Side-chain replacements in a minibinder against very short patch repair endonuclease

The site on very short patch repair endonuclease posed a mixed chemical problem. It combined aliphatic side chains on a helix, aromatic rings, and loops with exposed backbone, all interspersed with lysine and arginine. A binder had to cover the nonpolar surfaces while leaving the polar groups with partners or access to water.

Target sequence: MDIFSENKRSAIMAAIKSKNTKPEVLLRKALFKKGYRYSLHTKNIRGRPDIFLRKYNAAIFFHGCFWHGHTCKAGKLPNTRQEFWEKKISINKERDALILADLKKKPIRVLYIWGCALKGKGKERLEQIINKATIWLNTEDVFFEIDDRSFD

Starting minibinder, 79 residues in three helices: GKKEELKELIDLASELFAEEKGMSKKQFEELKEAISTPVEVLLENGIDSDDEDSFYHPFNPNYLVYLMREYARDNLGIQ

Folding the sequences together gives this model.
């Protein structure tokens, strides 16, 4: 038996059909609103960054905390099948490391924005993330990460 | 309890996603199992907010769909 309201079913279908529910879309829209311009789906950049800002020679990657093995609560290994998941996550992390090394050699500047930085749906947190990103964009630093701990 | 309710939500969301994307039965079962794991981790280690409308809340449809899209794209070759 379906234990969920028709509203929940409708919300799921809306999310499935919408292109605007991805965290990276929220970040891209906020950057665009602040006057930043960028490329999407840049084929010639390894790792296919979610955002590439040509003016700043900078690639921004949105990393889901579980799949990319972040140190936060959402990135911890499950209690079951730990060996299996450790191997699967390790492969992803090795791929991430190779991509980062390649981009640094070109050189291309890299920013990781971790999923845990996107707490809630409040405009305030999104604005805080964008402020940190734009501060970094205006430096010469090659690599930076924004996660939930950035806001302690 | 919440664990059973969340299992039912994952079943519903993955079924609707699989139908919309034209996934095979094998792909559907793989997807359902795969997205259950990050959700289980959140339940075991504490959810950041009681507000189900928060993006990284396992009862938020947008979060579940995000997990499914990311997995399907990276592991099943489905857009």
């Amino acid at each position: 038996m379906d234990i969920f309201s028709e509203n929940k079913r409708s919300a799921i279908m809306a999310a499935i059909k919408s292109k605007n529910t991805k965290p990276e879309v929220l970040l891209r829209k906020a950057l665009f609103k602040k006057g930043y311009r960028y490329s999407l789906h840049t084929k010639n950049i390894r790792g296919r960054p979610d955002i590439f800002l040509r003016k700043y020679n900078a690639a921004i990657f949105f990393h889901g905390c579980f799949w990319h093995g972040h140190t936060c609560k959402a990135g911890k290994l499950p209690n079951t099948r730990q060996e299996f998941w450790e191997k699967k996550i390790s492969i992803n992390k090795e791929r991430d490391a190779l991509i980062l090394a390649d981009l640094k050699k070109k050189p291309i500047r890299v920013l990781y924005i971790w999923g845990c930085a996107l707490k809630g749906k409040g405009k305030e947190r999104l604005e805080q993330i964008i402020n940190k990103a734009t501060i970094w964009l205006n430096t010469e630093d090659v690599f930076f990460e924004i996660d939930d701990r950035s806001f302690d | 309890g919440k664990k059973e309710e969340l299992k039912e939500l994952i079943d519903l969301a993955s079924e609707l996603f699989a139908e919309e994307k034209g996934m095979s039965k094998k792909q559907f079962e793989e997807l359902k199992e795969a997205i259950s794991t990050p959700v289980e981790v959140l339940l075991e280690n504490g959810i950041d907010s009681d507000d189900e409308d928060s993006f990284y809340h396992p009862f938020n449809p947008n979060y579940l769909v995000y997990l499914m899209r990311e997995y399907a794209r990276d592991n099943l070759g489905i857009q």

Binding was never measured, and every structure and outcome here came from computational prediction. Each step was made on the baseline, the best design up to that point, and compared with it.

Step 1. Y71M replaced a tyrosine in binder helix 3 that lay against the target's Trp67. When it was modeled, the complex was destabilized, and the tyrosine stayed. Met71 still reached Trp67, although binder Val41 lost contact with target Lys76. A flexible thioether probably made a poorer partner for the indole than a broad, rigid ring.

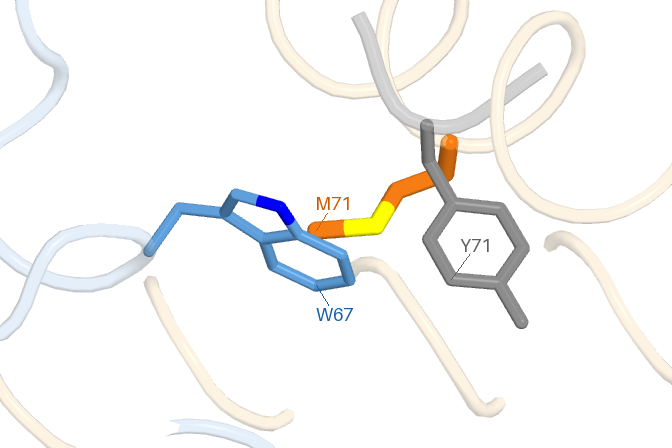
Y71M beside target Trp67, with the old side chain in gray, the new one in orange and target residues in blue. Only one of the repeated predictions is pictured each time, with dashes for its possible hydrogen bonds; the text counts only contacts that most of the models share.

Step 2. E20D shortened a helix 1 glutamate that rested on the target's Ile16 and Lys17. Predicted binding held steady, and the baseline was unchanged. Asp20 still touched Ile16 and now formed a salt bridge with Lys17. Such an ion pair may have gained little, since both charges could also be satisfied by water.

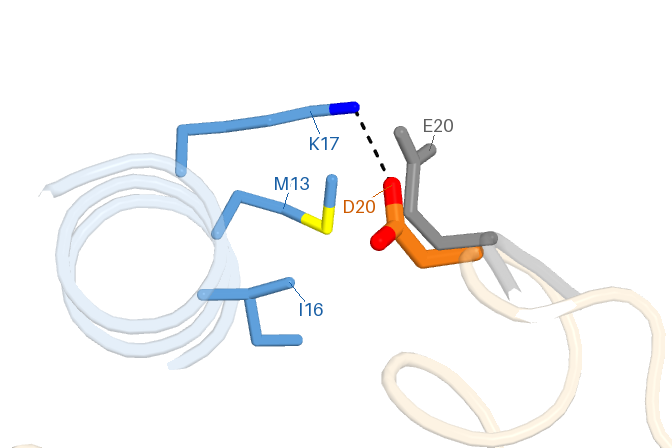
E20D with target Met13, Ile16 and Lys17.

Step 3. P61Y exchanged a helix 3 proline that sat against the target's Ala11 and Ile12. The computed verdict on binding was neutral, so the proline remained. Tyr61 met the same residues, while binder Ala13 lost contact with target Ile12. The larger ring apparently fitted without finding new partners.

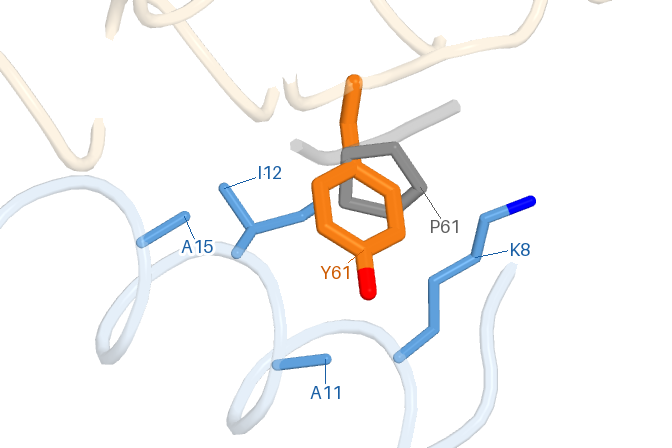
P61Y with target Lys8, Ala11, Ile12 and Ala15.

Step 4. E40H altered a helix 2 glutamate that had no persistent contact with the target. Relative to the baseline, it gave an equivalent binder in the model and was not adopted. His40 found no lasting partner either, which probably explained the indifference. Nearby, binder Asn45 gained a hydrogen bond to the backbone of target Lys73, and binder Val41 parted from target Lys76.

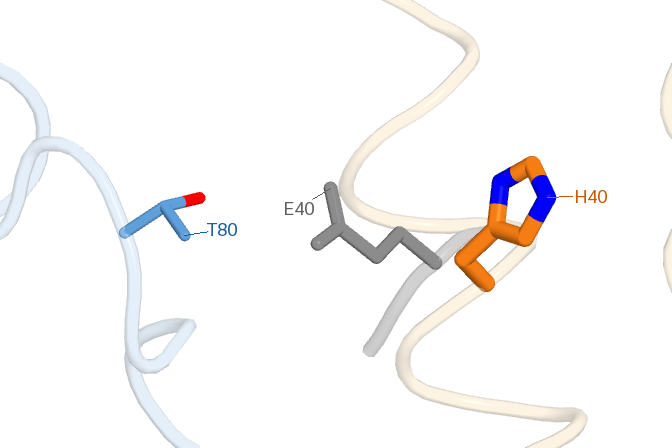
E40H near target Thr80.

Step 5. E5S trimmed a helix 1 glutamate that leaned on the target's Phe4. The replacement did not move predicted binding and was set aside. Ser5 only grazed the ring, suggesting that this contact near the target's N-terminus contributed little.

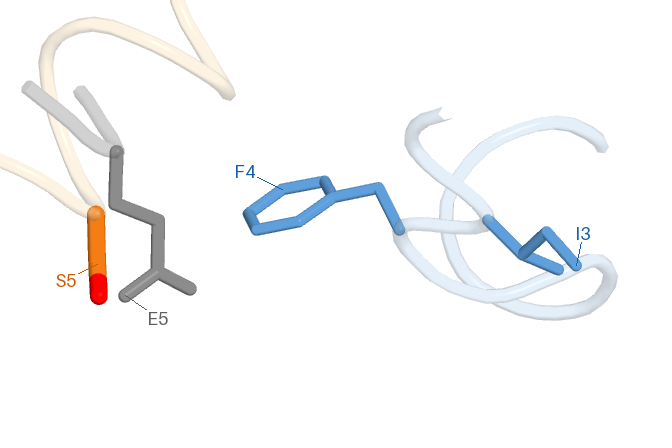
E5S with target Ile3 and Phe4.

Step 6. V65F enlarged a helix 3 valine seated against the target's Ala15 and Ile16. The modeled complex was destabilized, and valine was retained. Phe65 touched Ile12 and Ile16 instead. Binder Ala13, Phe17 and Pro61 lost their respective contacts with target Ile12, Ile16 and Ala11, despite gains elsewhere around target Trp67, Leu118 and Lys119. The ring seemed too bulky for this space, pushing its neighbors off the target helix.

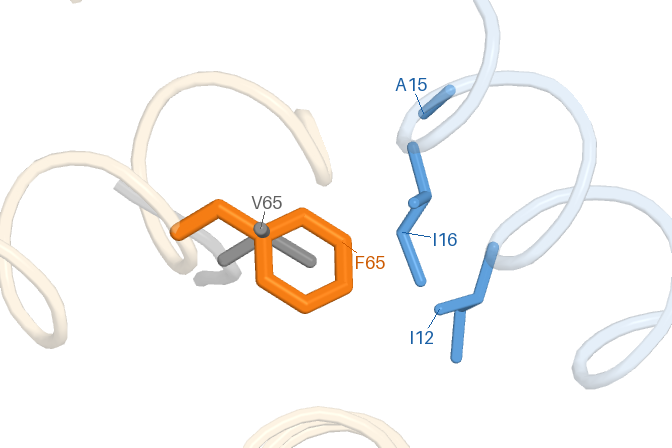
V65F with target Ile12, Ala15 and Ile16.

Step 7. R69S removed a helix 3 arginine that donated hydrogen bonds to the backbone of the target's Ala15, Ile16 and Ser18. Computed binding was about level, and the baseline stood. Ser69 merely brushed target Lys22, while binder Phe55 and Tyr56 picked up target Leu118 and Lys119. Either those gains compensated, or the arginine's bonds did little more than repay the cost of stripping away water.

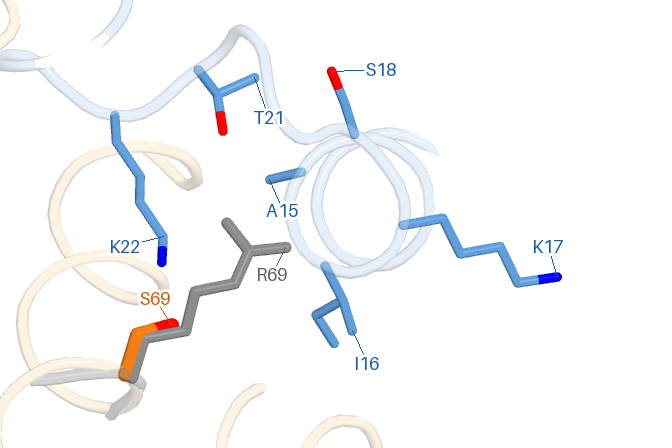
R69S with target Ala15, Ile16, Ser18 and Lys22.

Step 8. T37A reduced a helix 2 threonine that contacted the target's Phe66, Pro78 and Trp85. The predicted verdict was favorable, and this design became the baseline. Ala37 kept Phe66 and Trp85 but not Pro78. Binder Glu40 gained a hydrogen bond to target Thr80, binder Asp51 a salt bridge to target Lys121, and binder Phe55 a contact with target Leu118. Alanine favors helices and has no hydroxyl to bury, so it may have let helix 2 settle more comfortably against the rings.

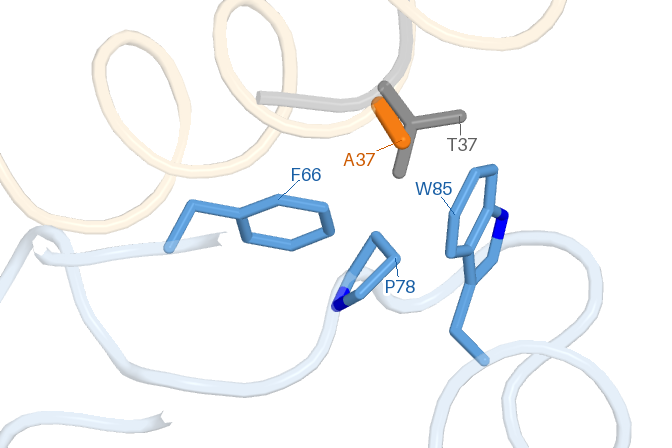
T37A with target Phe66, Pro78 and Trp85.

Step 9. P38Q+E44K+N62A changed two positions in helix 2 and one in helix 3. Pro38 had touched the target's Phe66 and Trp67, Glu44 had hydrogen-bonded to its Asn79, and Asn62 had rested on its Thr21. Together they made a better predicted binder, and all three were carried forward.

Gln38 kept Phe66, Lys44 still bonded to Asn79, and Ala62 only skimmed target Ala15. Binder Ala37 shifted from target Phe66 to Pro78, and binder Ala34 and Asn45 reached target Trp67 and Lys76, while contacts with target Ala74 and Lys119 were given up by binder Leu42 and Asp48. Removing a proline from within a helix could have improved its geometry, but no single replacement could be credited.

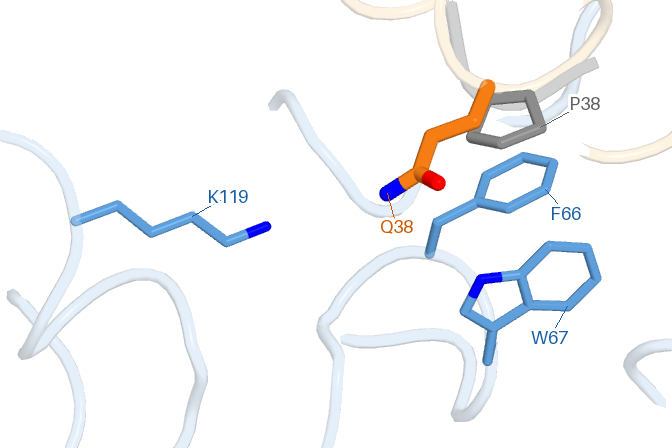
P38Q with target Phe66, Trp67 and Lys119.

Step 10. A13W put tryptophan in place of a helix 1 alanine that touched the target's Ile12. It impaired modeled binding and was dropped. Trp13 still met Ile12, but binder Leu12 lost target Arg9 and binder Pro61 lost target Ala11. A new hydrogen bond from binder Tyr56 to the backbone of target Leu118 did not make up the difference. As at position 65, a large ring probably crowded the fit against the target helix.

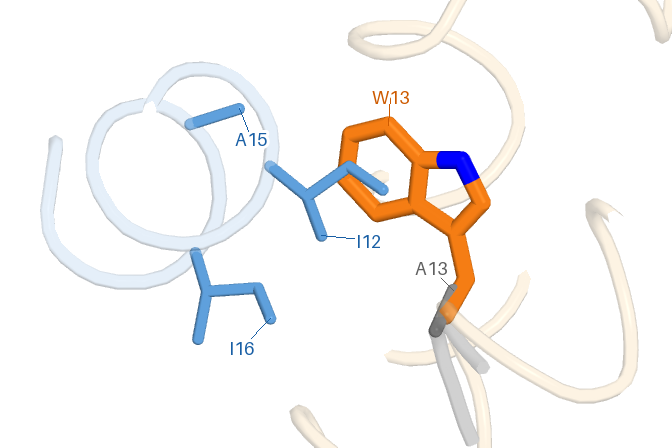
A13W with target Ile12, Ala15 and Ile16.

Step 11. S14T+Y56A+Q79N combined replacements in helix 1, a loop and the C-terminus. Ser14 had no stable target contact, Tyr56 lay on the target's Lys119 and Gly120, and Gln79 touched its His41. The complex was destabilized in the model, and the set was discarded. Thr14 and Asn79 of the binder had no lasting partners, Ala56 scarcely reached Lys119, and binder Tyr66 also lost that lysine. Uncovering this target loop was a plausible cause, though the effects were not separated.

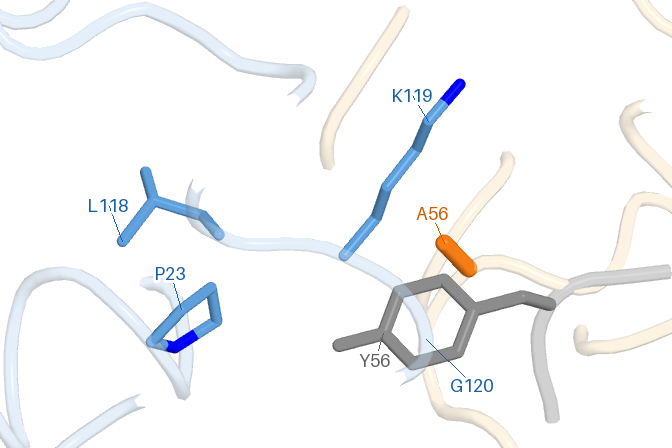
Y56A with target Pro23, Leu118, Lys119 and Gly120.

Step 12. Q38M+D48E+E70D altered Gln38, which touched the target's Phe66, the unengaged loop residue Asp48, and Glu70 in helix 3. Glu70 had lain against target Gly64 and Trp67 and formed a salt bridge with Lys119. Predicted binding was much lower, and none was kept. Met38 contacted both Phe66 and Trp67, Glu48 stayed free, and Asp70 lost the salt bridge and hardly reached Trp67. The shorter acid may have been unable to span the gap, but it was not tested alone.

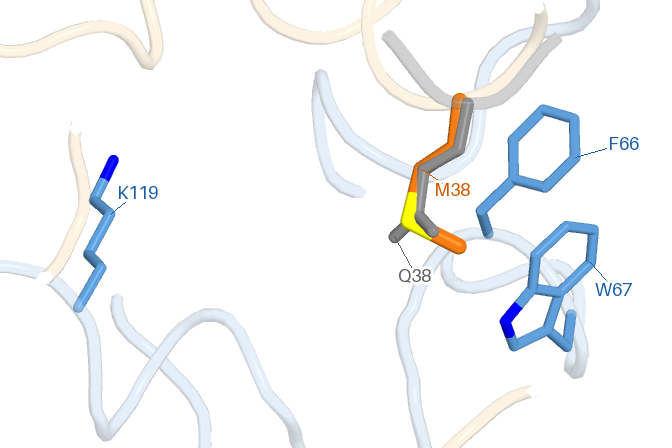
Q38M with target Phe66, Trp67 and Lys119.

Step 13. E40S revisited Glu40, which by then rested on the target's Pro78 and hydrogen-bonded to Thr80 and to the backbone of Asn79 and Thr80. The computed verdict was neutral, leaving the baseline in place. Ser40 lost those bonds and only grazed Pro78. The network thus appeared dispensable, which also made it an unlikely explanation for the gain in step 8.

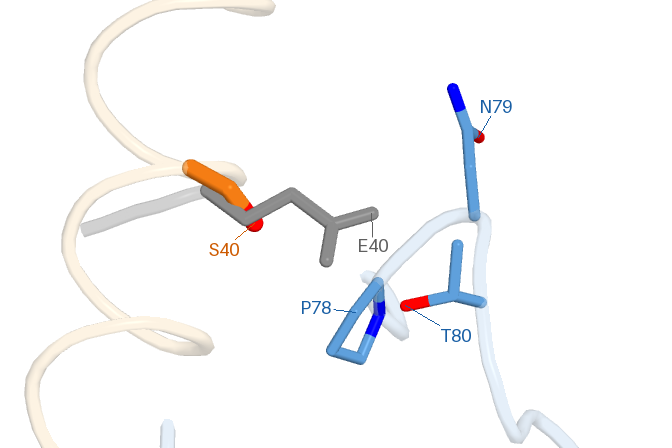
E40S with target Pro78, Asn79 and Thr80.

Step 14. L12Q+V41I+N75K changed a residue in each helix. Leu12 had covered the target's Lys8, Arg9 and Ile12, and Val41 had nestled among its Phe66, Ala74, Lys76, Leu77 and Pro78. Asn75 had touched target Trp67 and hydrogen-bonded to Asn92. The result was a far poorer predicted binder and was rejected. Gln12 kept only Ile12, Ile41 lost Phe66, and Lys75 gave up its predecessor's contacts and sat near the positive charge of target Lys88. Lost nonpolar contact and charge repulsion could both have contributed, in unknown shares.

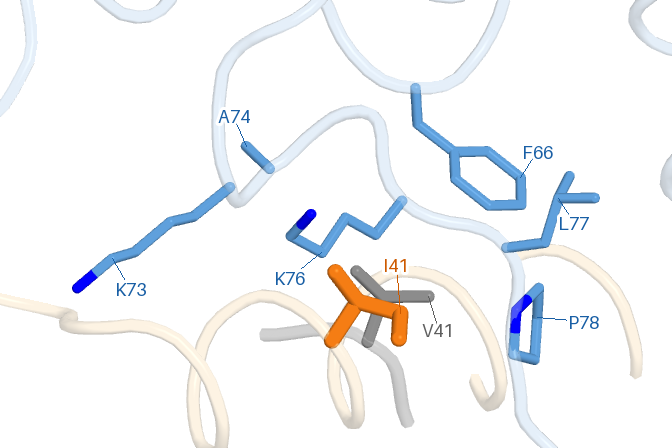
V41I with target Phe66, Ala74, Lys76, Leu77 and Pro78.

Step 15. A18S added a hydroxyl to a helix 1 alanine with no regular target contact. It left predicted binding essentially unmoved and was not retained. Ser18 likewise stayed clear of the target, which fitted the result, although contacts shifted elsewhere along the target's Lys73 to Leu77 stretch.

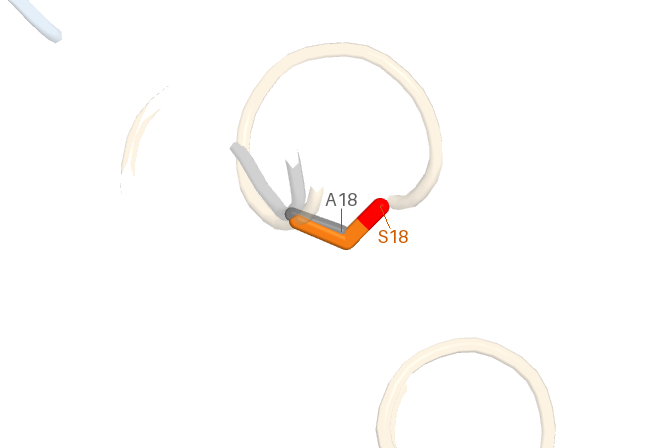
A18S, with no target residue close enough to be drawn.

Step 16. E33M+A34E+Y63F replaced two neighbors in helix 2 and a tyrosine in helix 3. Glu33 had paired with the target's Arg81 and touched Trp85, Ala34 had met its Trp67 and Trp85, and Tyr63 had brushed its Lys119. The modeled stability of the complex was unaffected, so the baseline remained. Met33 lay on Arg81 and Phe84, Glu34 kept both tryptophans and added a salt bridge to target Lys88, and Phe63 made no sustained contact. One ion pair had been traded for another, and gains and losses may have canceled.

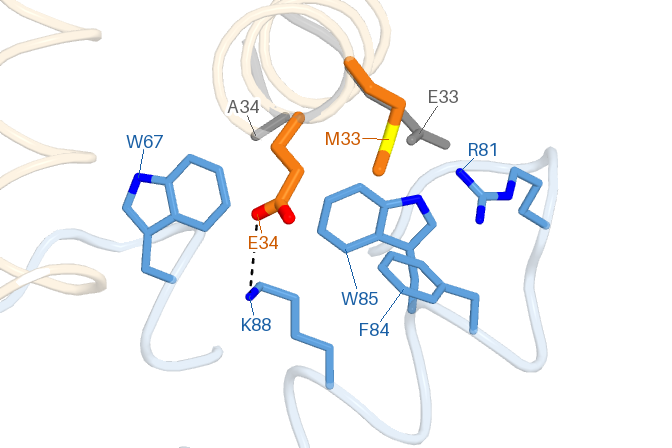
A34E and E33M with target Trp67, Arg81, Phe84, Trp85 and Lys88.

Step 17. K44D reversed the charge of a helix 2 lysine that hydrogen-bonded to the target's Asn79. Expected binding stayed steady, and lysine was kept. Asp44 made only glancing contact with Asn79. Neither the bond nor the charge seemed to matter much, which argued against E44K as the main source of the gain in step 9.

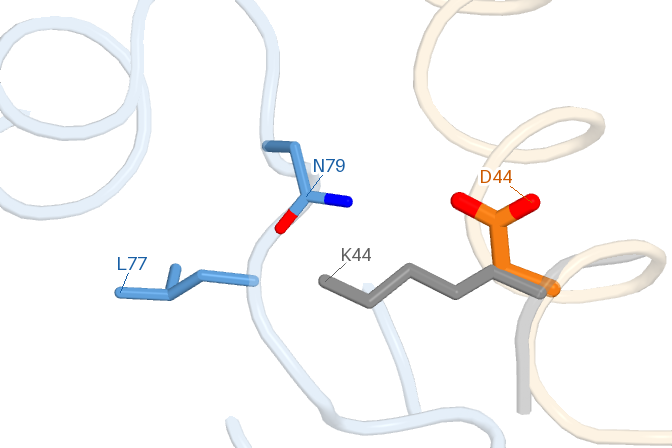
K44D with target Leu77 and Asn79.

The best design overall was the one from step 9, carrying T37A+P38Q+E44K+N62A. Its predicted binding was far better than that of the starting design, and its interface was modeled with confidence.

Final sequence: GKKEELKELIDLASELFAEEKGMSKKQFEELKEAISAQVEVLLKNGIDSDDEDSFYHPFNPAYLVYLMREYARDNLGIQ

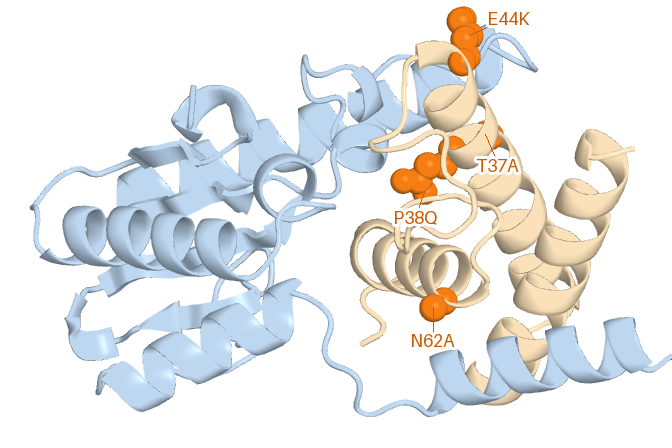
The whole final complex, with the target in pale blue, the binder in pale orange and side chains that differ from the start as orange spheres.

For this target, the predictions favored a close fit over two nonpolar regions. Against the helix bearing target Ile12, Ala15 and Ile16, they preferred compact binder side chains, Ala13 and Val65, to large rings. Around target Phe66, Trp67, Pro78 and Trp85, they preferred a small alanine at binder position 37 and an aromatic tyrosine at 71.

Evidence from grouped replacements was less certain. On the binder, it supported nonpolar Leu12 and Val41, Gln38 rather than proline, a small Ala62, the Tyr56 ring, the reach of Glu70 toward target Lys119, and neutral Asn75 beside target Asn92. Binder positions 5, 18, 20, 40, 44, 61 and 69 tolerated the alternatives tried, even where hydrogen bonds were lost. The predictions argued most clearly against bulk at positions 13 and 65 and loss of the ring at 71, and more tentatively against a shorter acid at 70 or a positive charge facing target Lys88.